The binder covers a broad, largely hydrophobic surface on a phasin family protein from Acetobacteraceae. Target helices rich in alanine and leucine form most of the site, and loops near the N-terminus line its edge. The binder is a 64-residue minibinder with two helices joined by a loop. All structures and binding outcomes here come from computational prediction, and none has been tested in an assay.

Target sequence: MSDRFGFKPDMDVFKMLSDFKMPSIPAMPDMEALAAAQRKNIEAFSAANRVALEGAQAVARRHMEILQQSVAEMTEAMKALSATDAPQDKAAKQAELAKSTYEKAVANLQELAELIQRSNSEALGLLNKRFAEAMDEVKGLVGKQAK

Starting binder: SILAAFRSMLSMLRAMLRSAEEHLRENGPSMDPFARLYLRGFIRDLRRNIRETERQIRELERAA

Each trial edits the template, meaning the best design up to that point, and is compared with it. Edits always refer to binder positions.

## Trial 1: Y38L/F42V

With Y38L/F42V in helix 2, computed binding goes down sharply. In the template, binder Tyr38 lies among target Ala52, Gly55, Ala56, Ile116, Ser119 and Asn120 and hydrogen-bonds to the Ala52 backbone. Binder Phe42 covers target Ala52 and Leu124. The variant cannot be placed reliably, so its contacts are unknown. Smaller aliphatic side chains may underfill this patch, though neither edit can be blamed alone. Both are dropped.

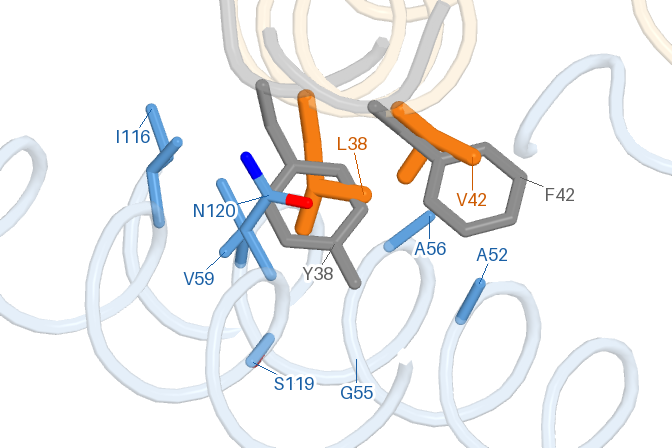
Y38L/F42V near target Ala52, Ile116 and Asn120, with old side chains in gray, new ones in orange and target residues in blue. In every panel, a dashed line is a polar contact in that particular model; the text counts only contacts that most of the models share.

## Trial 2: F6Y/S11A

F6Y/S11A, in helix 1, improves predicted binding. Binder Tyr6 rests against target Phe131 and Met135, just as the phenylalanine did. Binder Ser11 only grazed target Phe20, and the alanine has no consistent partner. The binder also shifts on the target, and the local contacts do not explain the gain. Both edits enter the template.

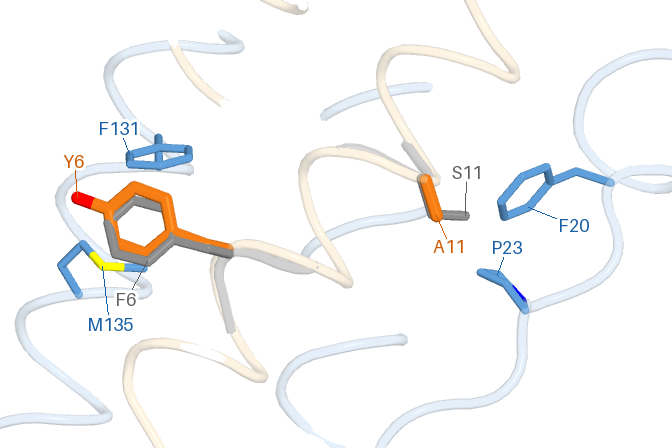
F6Y/S11A with target Phe20, Pro23, Phe131 and Met135, the old binder overlaid on the new pose.

## Trial 3: S8Y

Predicted affinity decreases steeply with S8Y in helix 1. Binder Ser8 hydrogen-bonds to target Gln38, whereas the tyrosine lies against target Phe20, Met22 and Gln38 without that bond. Other contacts form elsewhere, but binder Asp45 loses its hydrogen bond to target Asn120. A small polar group seems to suit this spot better than a bulky ring. Binder Ser8 stays.

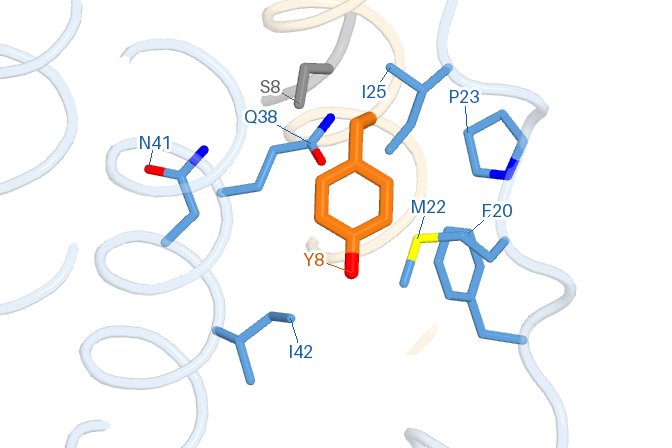
S8Y among target Phe20, Met22, Gln38 and Asn41.

## Trial 4: S19N/G41N

S19N/G41N changes both helices, and the modelled interface improves. Binder Ser19 had no stable contact, while Asn19 reaches lightly toward target Gly6, Phe7, Asp10 and Asn49. Binder position 41 trades a glancing contact with target Asn120 for one with Ile116. These faint contacts explain little. Replacing a glycine may steady helix 2, but the edits are not tested separately. Both are carried forward.

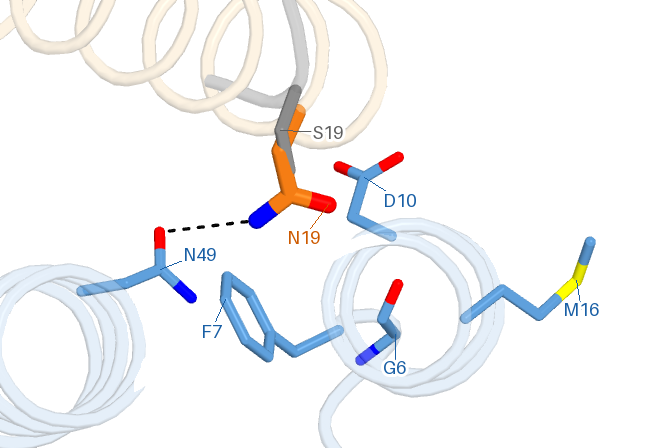
S19N beside target Gly6, Phe7, Asp10 and Asn49.

## Trial 5: F34N/D45N

F34N/D45N, in helix 2, greatly reduces predicted binding. In the template, binder Phe34 sits against target His63, Leu109, Leu112 and Ile116, and binder Asp45 hydrogen-bonds to target Asn120 while touching Leu124. No trustworthy pose emerges for the variant. Putting a small amide into the hydrophobic cluster at position 34 is a plausible cause, although D45N may contribute. The template is unchanged.

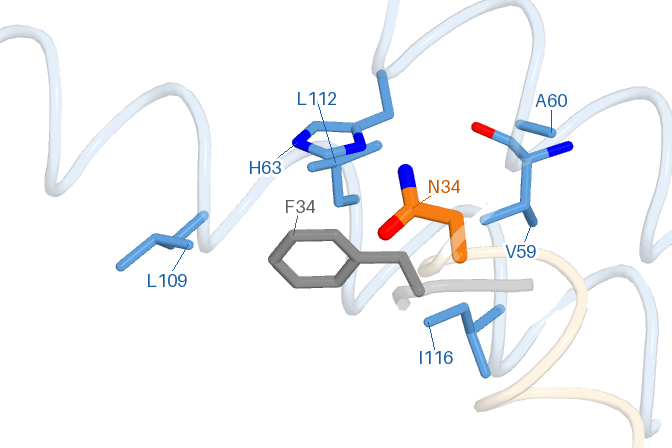
F34N near target His63, Leu109, Leu112 and Ile116, the variant overlaid on the earlier pose.

## Trial 6: N41E

Computed binding goes down with N41E in helix 2. The binder's asparagine brushed target Ile116, and the glutamate brushes target Asn120 instead. Nearby, binder Tyr38 loses a hydrogen bond to the backbone of target Ser119. A longer, charged side chain may disturb this neutral polar patch. Binder Asn41 is retained.

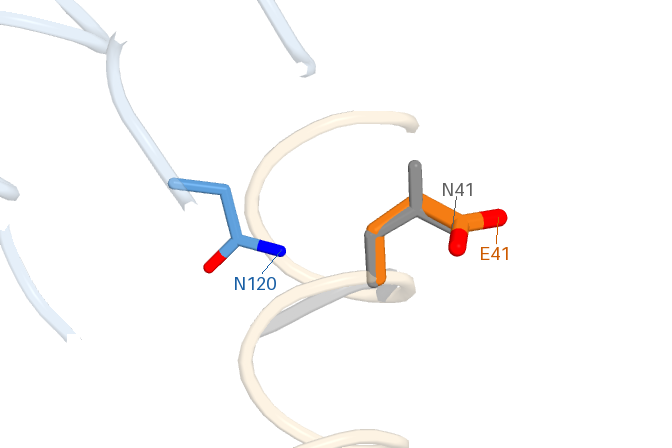
N41E next to target Asn120, the old binder overlaid on the new pose.

## Trial 7: M12Y/A35L

Under M12Y/A35L, one edit in each helix, the modelled interface deteriorates badly. Binder Met12 lay against target Ile42 and Phe45; the tyrosine keeps Phe45 but turns toward target Met22, Pro23 and Ile25. Binder Ala35 touched only target Ala56, while the leucine also meets Asp10, Val59 and Ala60. The pose moves, and binder Met16 leaves target Ala48, Asn49 and Leu127. The added bulk probably pushes the binder out of its seat, though which edit does so is unclear. Neither is kept.

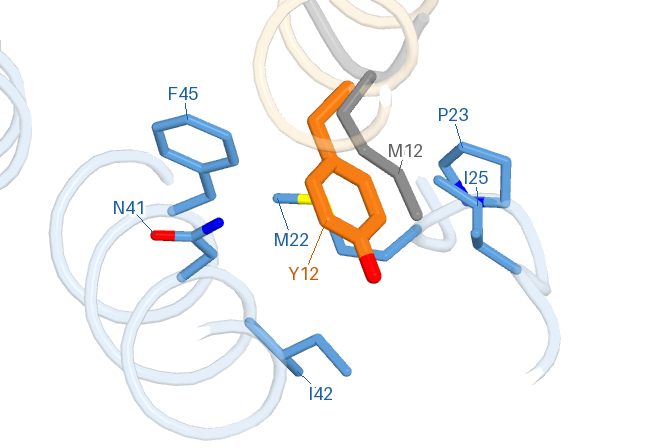
M12Y with target Met22, Pro23, Ile25, Ile42 and Phe45, the old binder overlaid on the new pose.

## Trial 8: N19W/A35L

N19W/A35L also spans both helices, and predicted affinity decreases by a wide margin. The template's Asn19 skims the target's N-terminal region and Asn49, and its Ala35 faces target Ala56. The variant's position is too uncertain to assign contacts. A35L has now appeared in two large losses, which suggests limited room there, but tryptophan could also crowd position 19. Both edits are discarded.

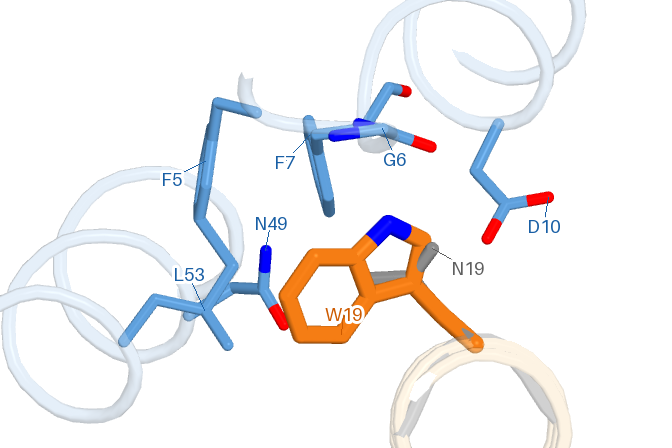
N19W near target Gly6, Phe7, Asp10 and Asn49, the variant overlaid on the earlier pose.

## Trial 9: D45E

Predicted binding is reduced by D45E in helix 2. The glutamate keeps the aspartate's contact with target Leu124 but loses its hydrogen bond to target Asn120. Binder Ala35 also parts from target Ala56, and binder Met9 from target Arg130. The likely cost is a charge left beside a leucine without a compensating bond. The template keeps Asp45.

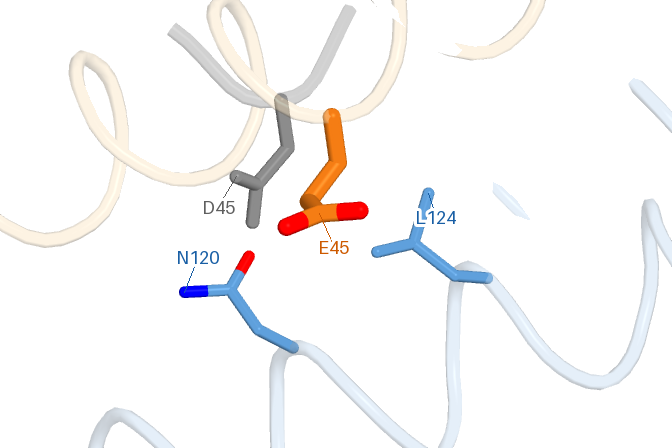
D45E beside target Asn120 and Leu124.

## Trial 10: M9H

With M9H in helix 1, predicted affinity increases. Binder Met9 touched target Asn41, Phe45, Arg130 and Phe131, whereas the histidine settles against target Leu127 and Phe131. Packing is redistributed: binder Ala15 gains target Phe45 as binder Leu13 loses it, binder Ile2 gains target Met135, and binder Phe34 loses target Ile116. A compact ring may fit beside the target's Phe131 better than a flexible chain. His9 joins the template.

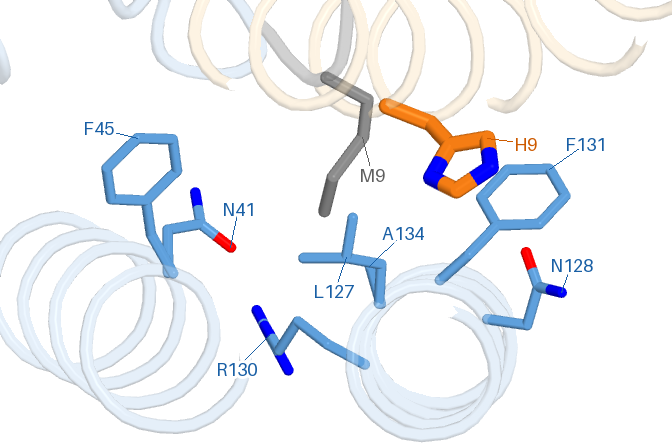
M9H with target Phe45, Leu127, Arg130 and Phe131.

## Trial 11: L37M/F42Q

L37M/F42Q, in helix 2, leaves predicted binding essentially unchanged. Binder Met37 touches target Ile116 as the leucine did. Binder Phe42 covered target Ala52, Ala123 and Leu124, while the glutamine only skims Ala52, Asn120 and Ala123. Gains elsewhere, including a hydrogen bond from binder Asn19 to target Asn49, may offset the lost packing. The edits are not adopted.

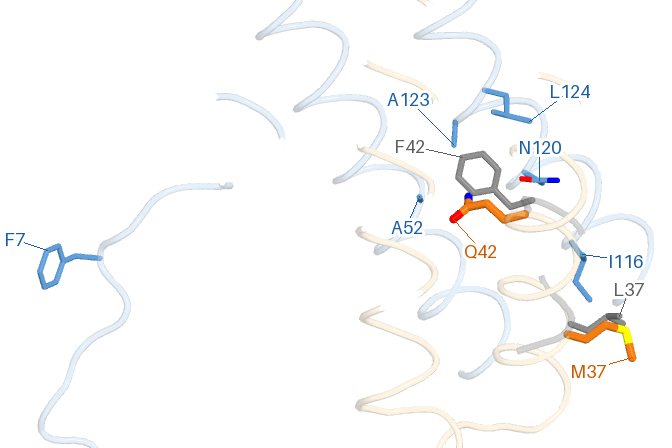
L37M/F42Q near target Ala52, Ile116, Ala123 and Leu124.

## Trial 12: Y38H

Computed binding holds about level with Y38H in helix 2. The histidine occupies much the same site as the tyrosine, between target Ala52, Ala56 and Ile116, and adds hydrogen bonds to target Ser119 and Asn120. Meanwhile, binder Asp45 loses its bond to target Asn120. Either polar ring appears to serve here, and the template keeps Tyr38.

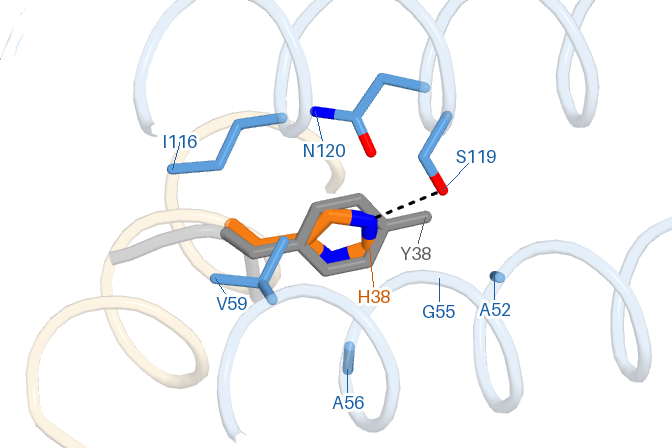
Y38H among target Ala52, Ala56, Ile116, Ser119 and Asn120.

## Trial 13: A11S/Y38H

A11S/Y38H restores the original serine in helix 1 alongside the helix 2 histidine, and the modelled interface is about as good as the template's. Binder Ala11, which by now touches target Phe20, loses that contact as serine. Binder His38 behaves as in trial 12. Position 11 therefore seems to matter little in this setting, a hint that F6Y supplied the gain in trial 2. The template stands.

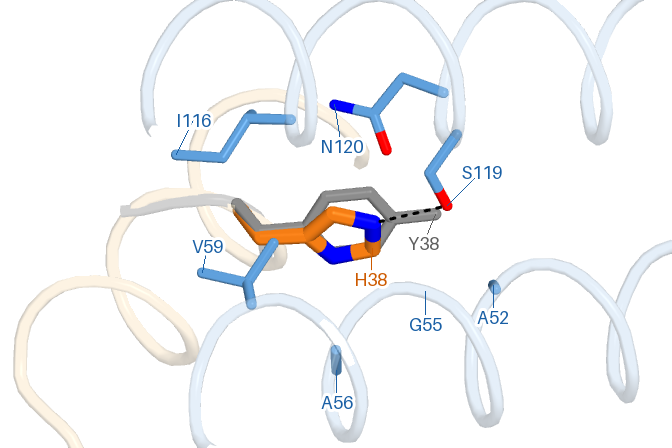
Y38H with target Ala52, Gly55, Ser119 and Asn120.

## Trial 14: D45M

D45M in helix 2 makes computed binding go up. The methionine gives up the aspartate's hydrogen bond to target Asn120 and lies against both Asn120 and Leu124, while binder Leu46 loses contact with that leucine. Hydrogen bonds appear from binder His9 to target Asn128 and from binder Asn19 to target Asn49. Glutamate lost the same bond as methionine and fared worse, so the benefit probably comes from an uncharged, hydrophobic chain beside the target's Leu124. Met45 is carried forward.

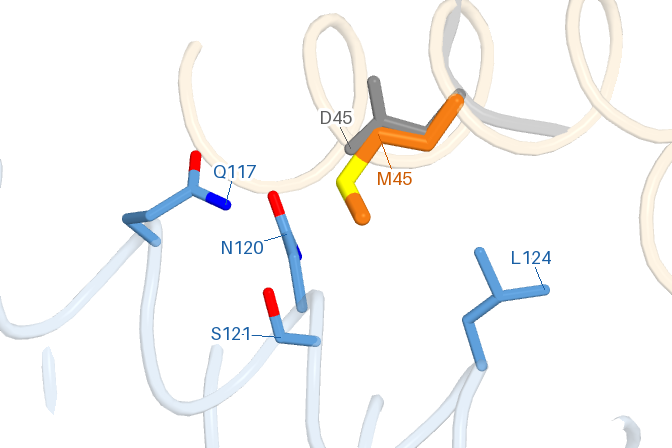
D45M near target Gln117, Asn120, Ser121 and Leu124.

## Trial 15: F42I

Predicted affinity hardly moves with F42I in helix 2. The isoleucine keeps the contact and backbone hydrogen bond with target Asn120, but drops the phenylalanine's contacts with target Ala52, Ala123 and Leu124. Together with trial 11, this suggests the ring is dispensable and that Y38L may have been the costlier edit in trial 1, although valine is never tested alone. Binder Phe42 remains.

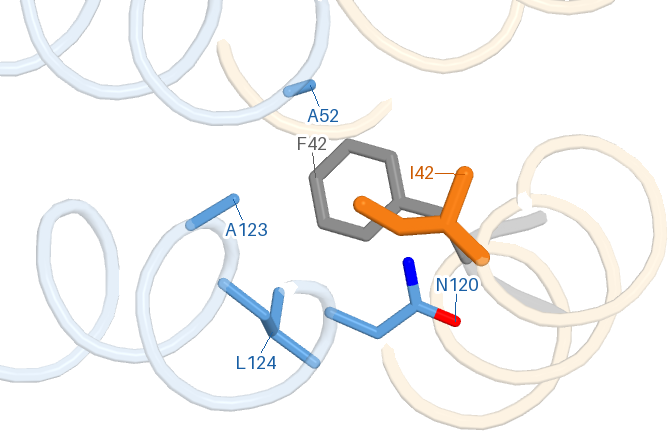
F42I beside target Ala52, Asn120, Ala123 and Leu124.

## Trial 16: H23Y/Y38H

With H23Y/Y38H, one edit in each helix, predicted binding is roughly unchanged. Binder His23 lay along target Phe5, Gly6 and Phe7 and hydrogen-bonded to the backbone of the first two; the tyrosine makes no lasting contact. Binder His38 covers the Tyr38 site and adds hydrogen bonds to target Asn120, while binder Phe42 loses its own. The grip on the target's N-terminal loop appears expendable, at least alongside His38. Neither edit is taken up.

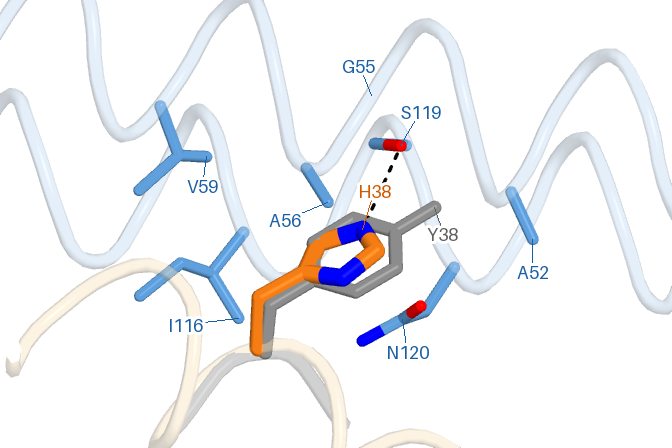
Y38H with target Ala56, Val59, Ile116, Ser119 and Asn120.

## The resulting design

The best design comes from trial 14 and carries F6Y/M9H/S11A/S19N/G41N/D45M. Its predicted binding is greatly improved over the start, and its interface is modelled with confidence.

Final binder: SILAAYRSHLAMLRAMLRNAEEHLRENGPSMDPFARLYLRNFIRMLRRNIRETERQIRELERAA

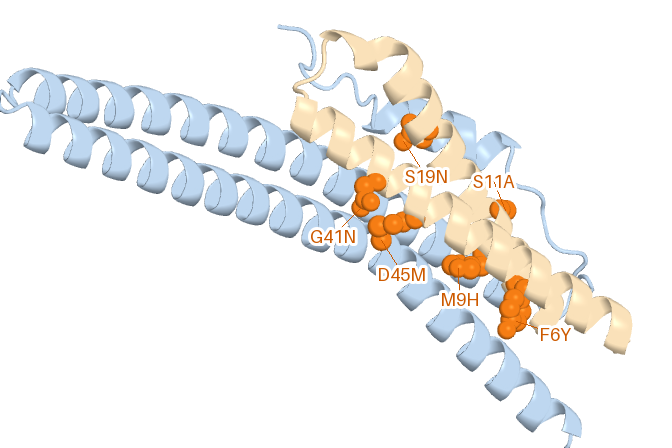
The whole final complex, with the target in pale blue, the binder in pale orange and side chains that differ from the start as orange spheres.

## What the target wants

On binder helix 2, the predictions favor a polar ring, tyrosine or histidine, at position 38, between the target's Ala52–Ala56 stretch and Ser119/Asn120. They favor methionine over either acid at 45, against target Leu124, and asparagine over glutamate at 41. Phenylalanine at 34, facing target Leu109 and Leu112, and a small residue at 35 look worth keeping, though that evidence comes only from paired edits.

On binder helix 1, they favor an aromatic at 6 and histidine at 9 around target Phe131, a small hydrogen-bonding residue at 8, and asparagine at 19 toward target Asn49. Methionines at 12 and 16 cover target Phe45 in the final model. Binder positions 11, 23, 37 and 42 tolerate some change.

The predictions argue against tyrosine at binder position 8 and glutamate at 41 or 45. Less certainly, they also disfavor added bulk at 12, 19 or 35 and removing the rings at 34 and 38. Extra contacts alone are a poor guide, since larger side chains can reach new target residues while predicted binding falls.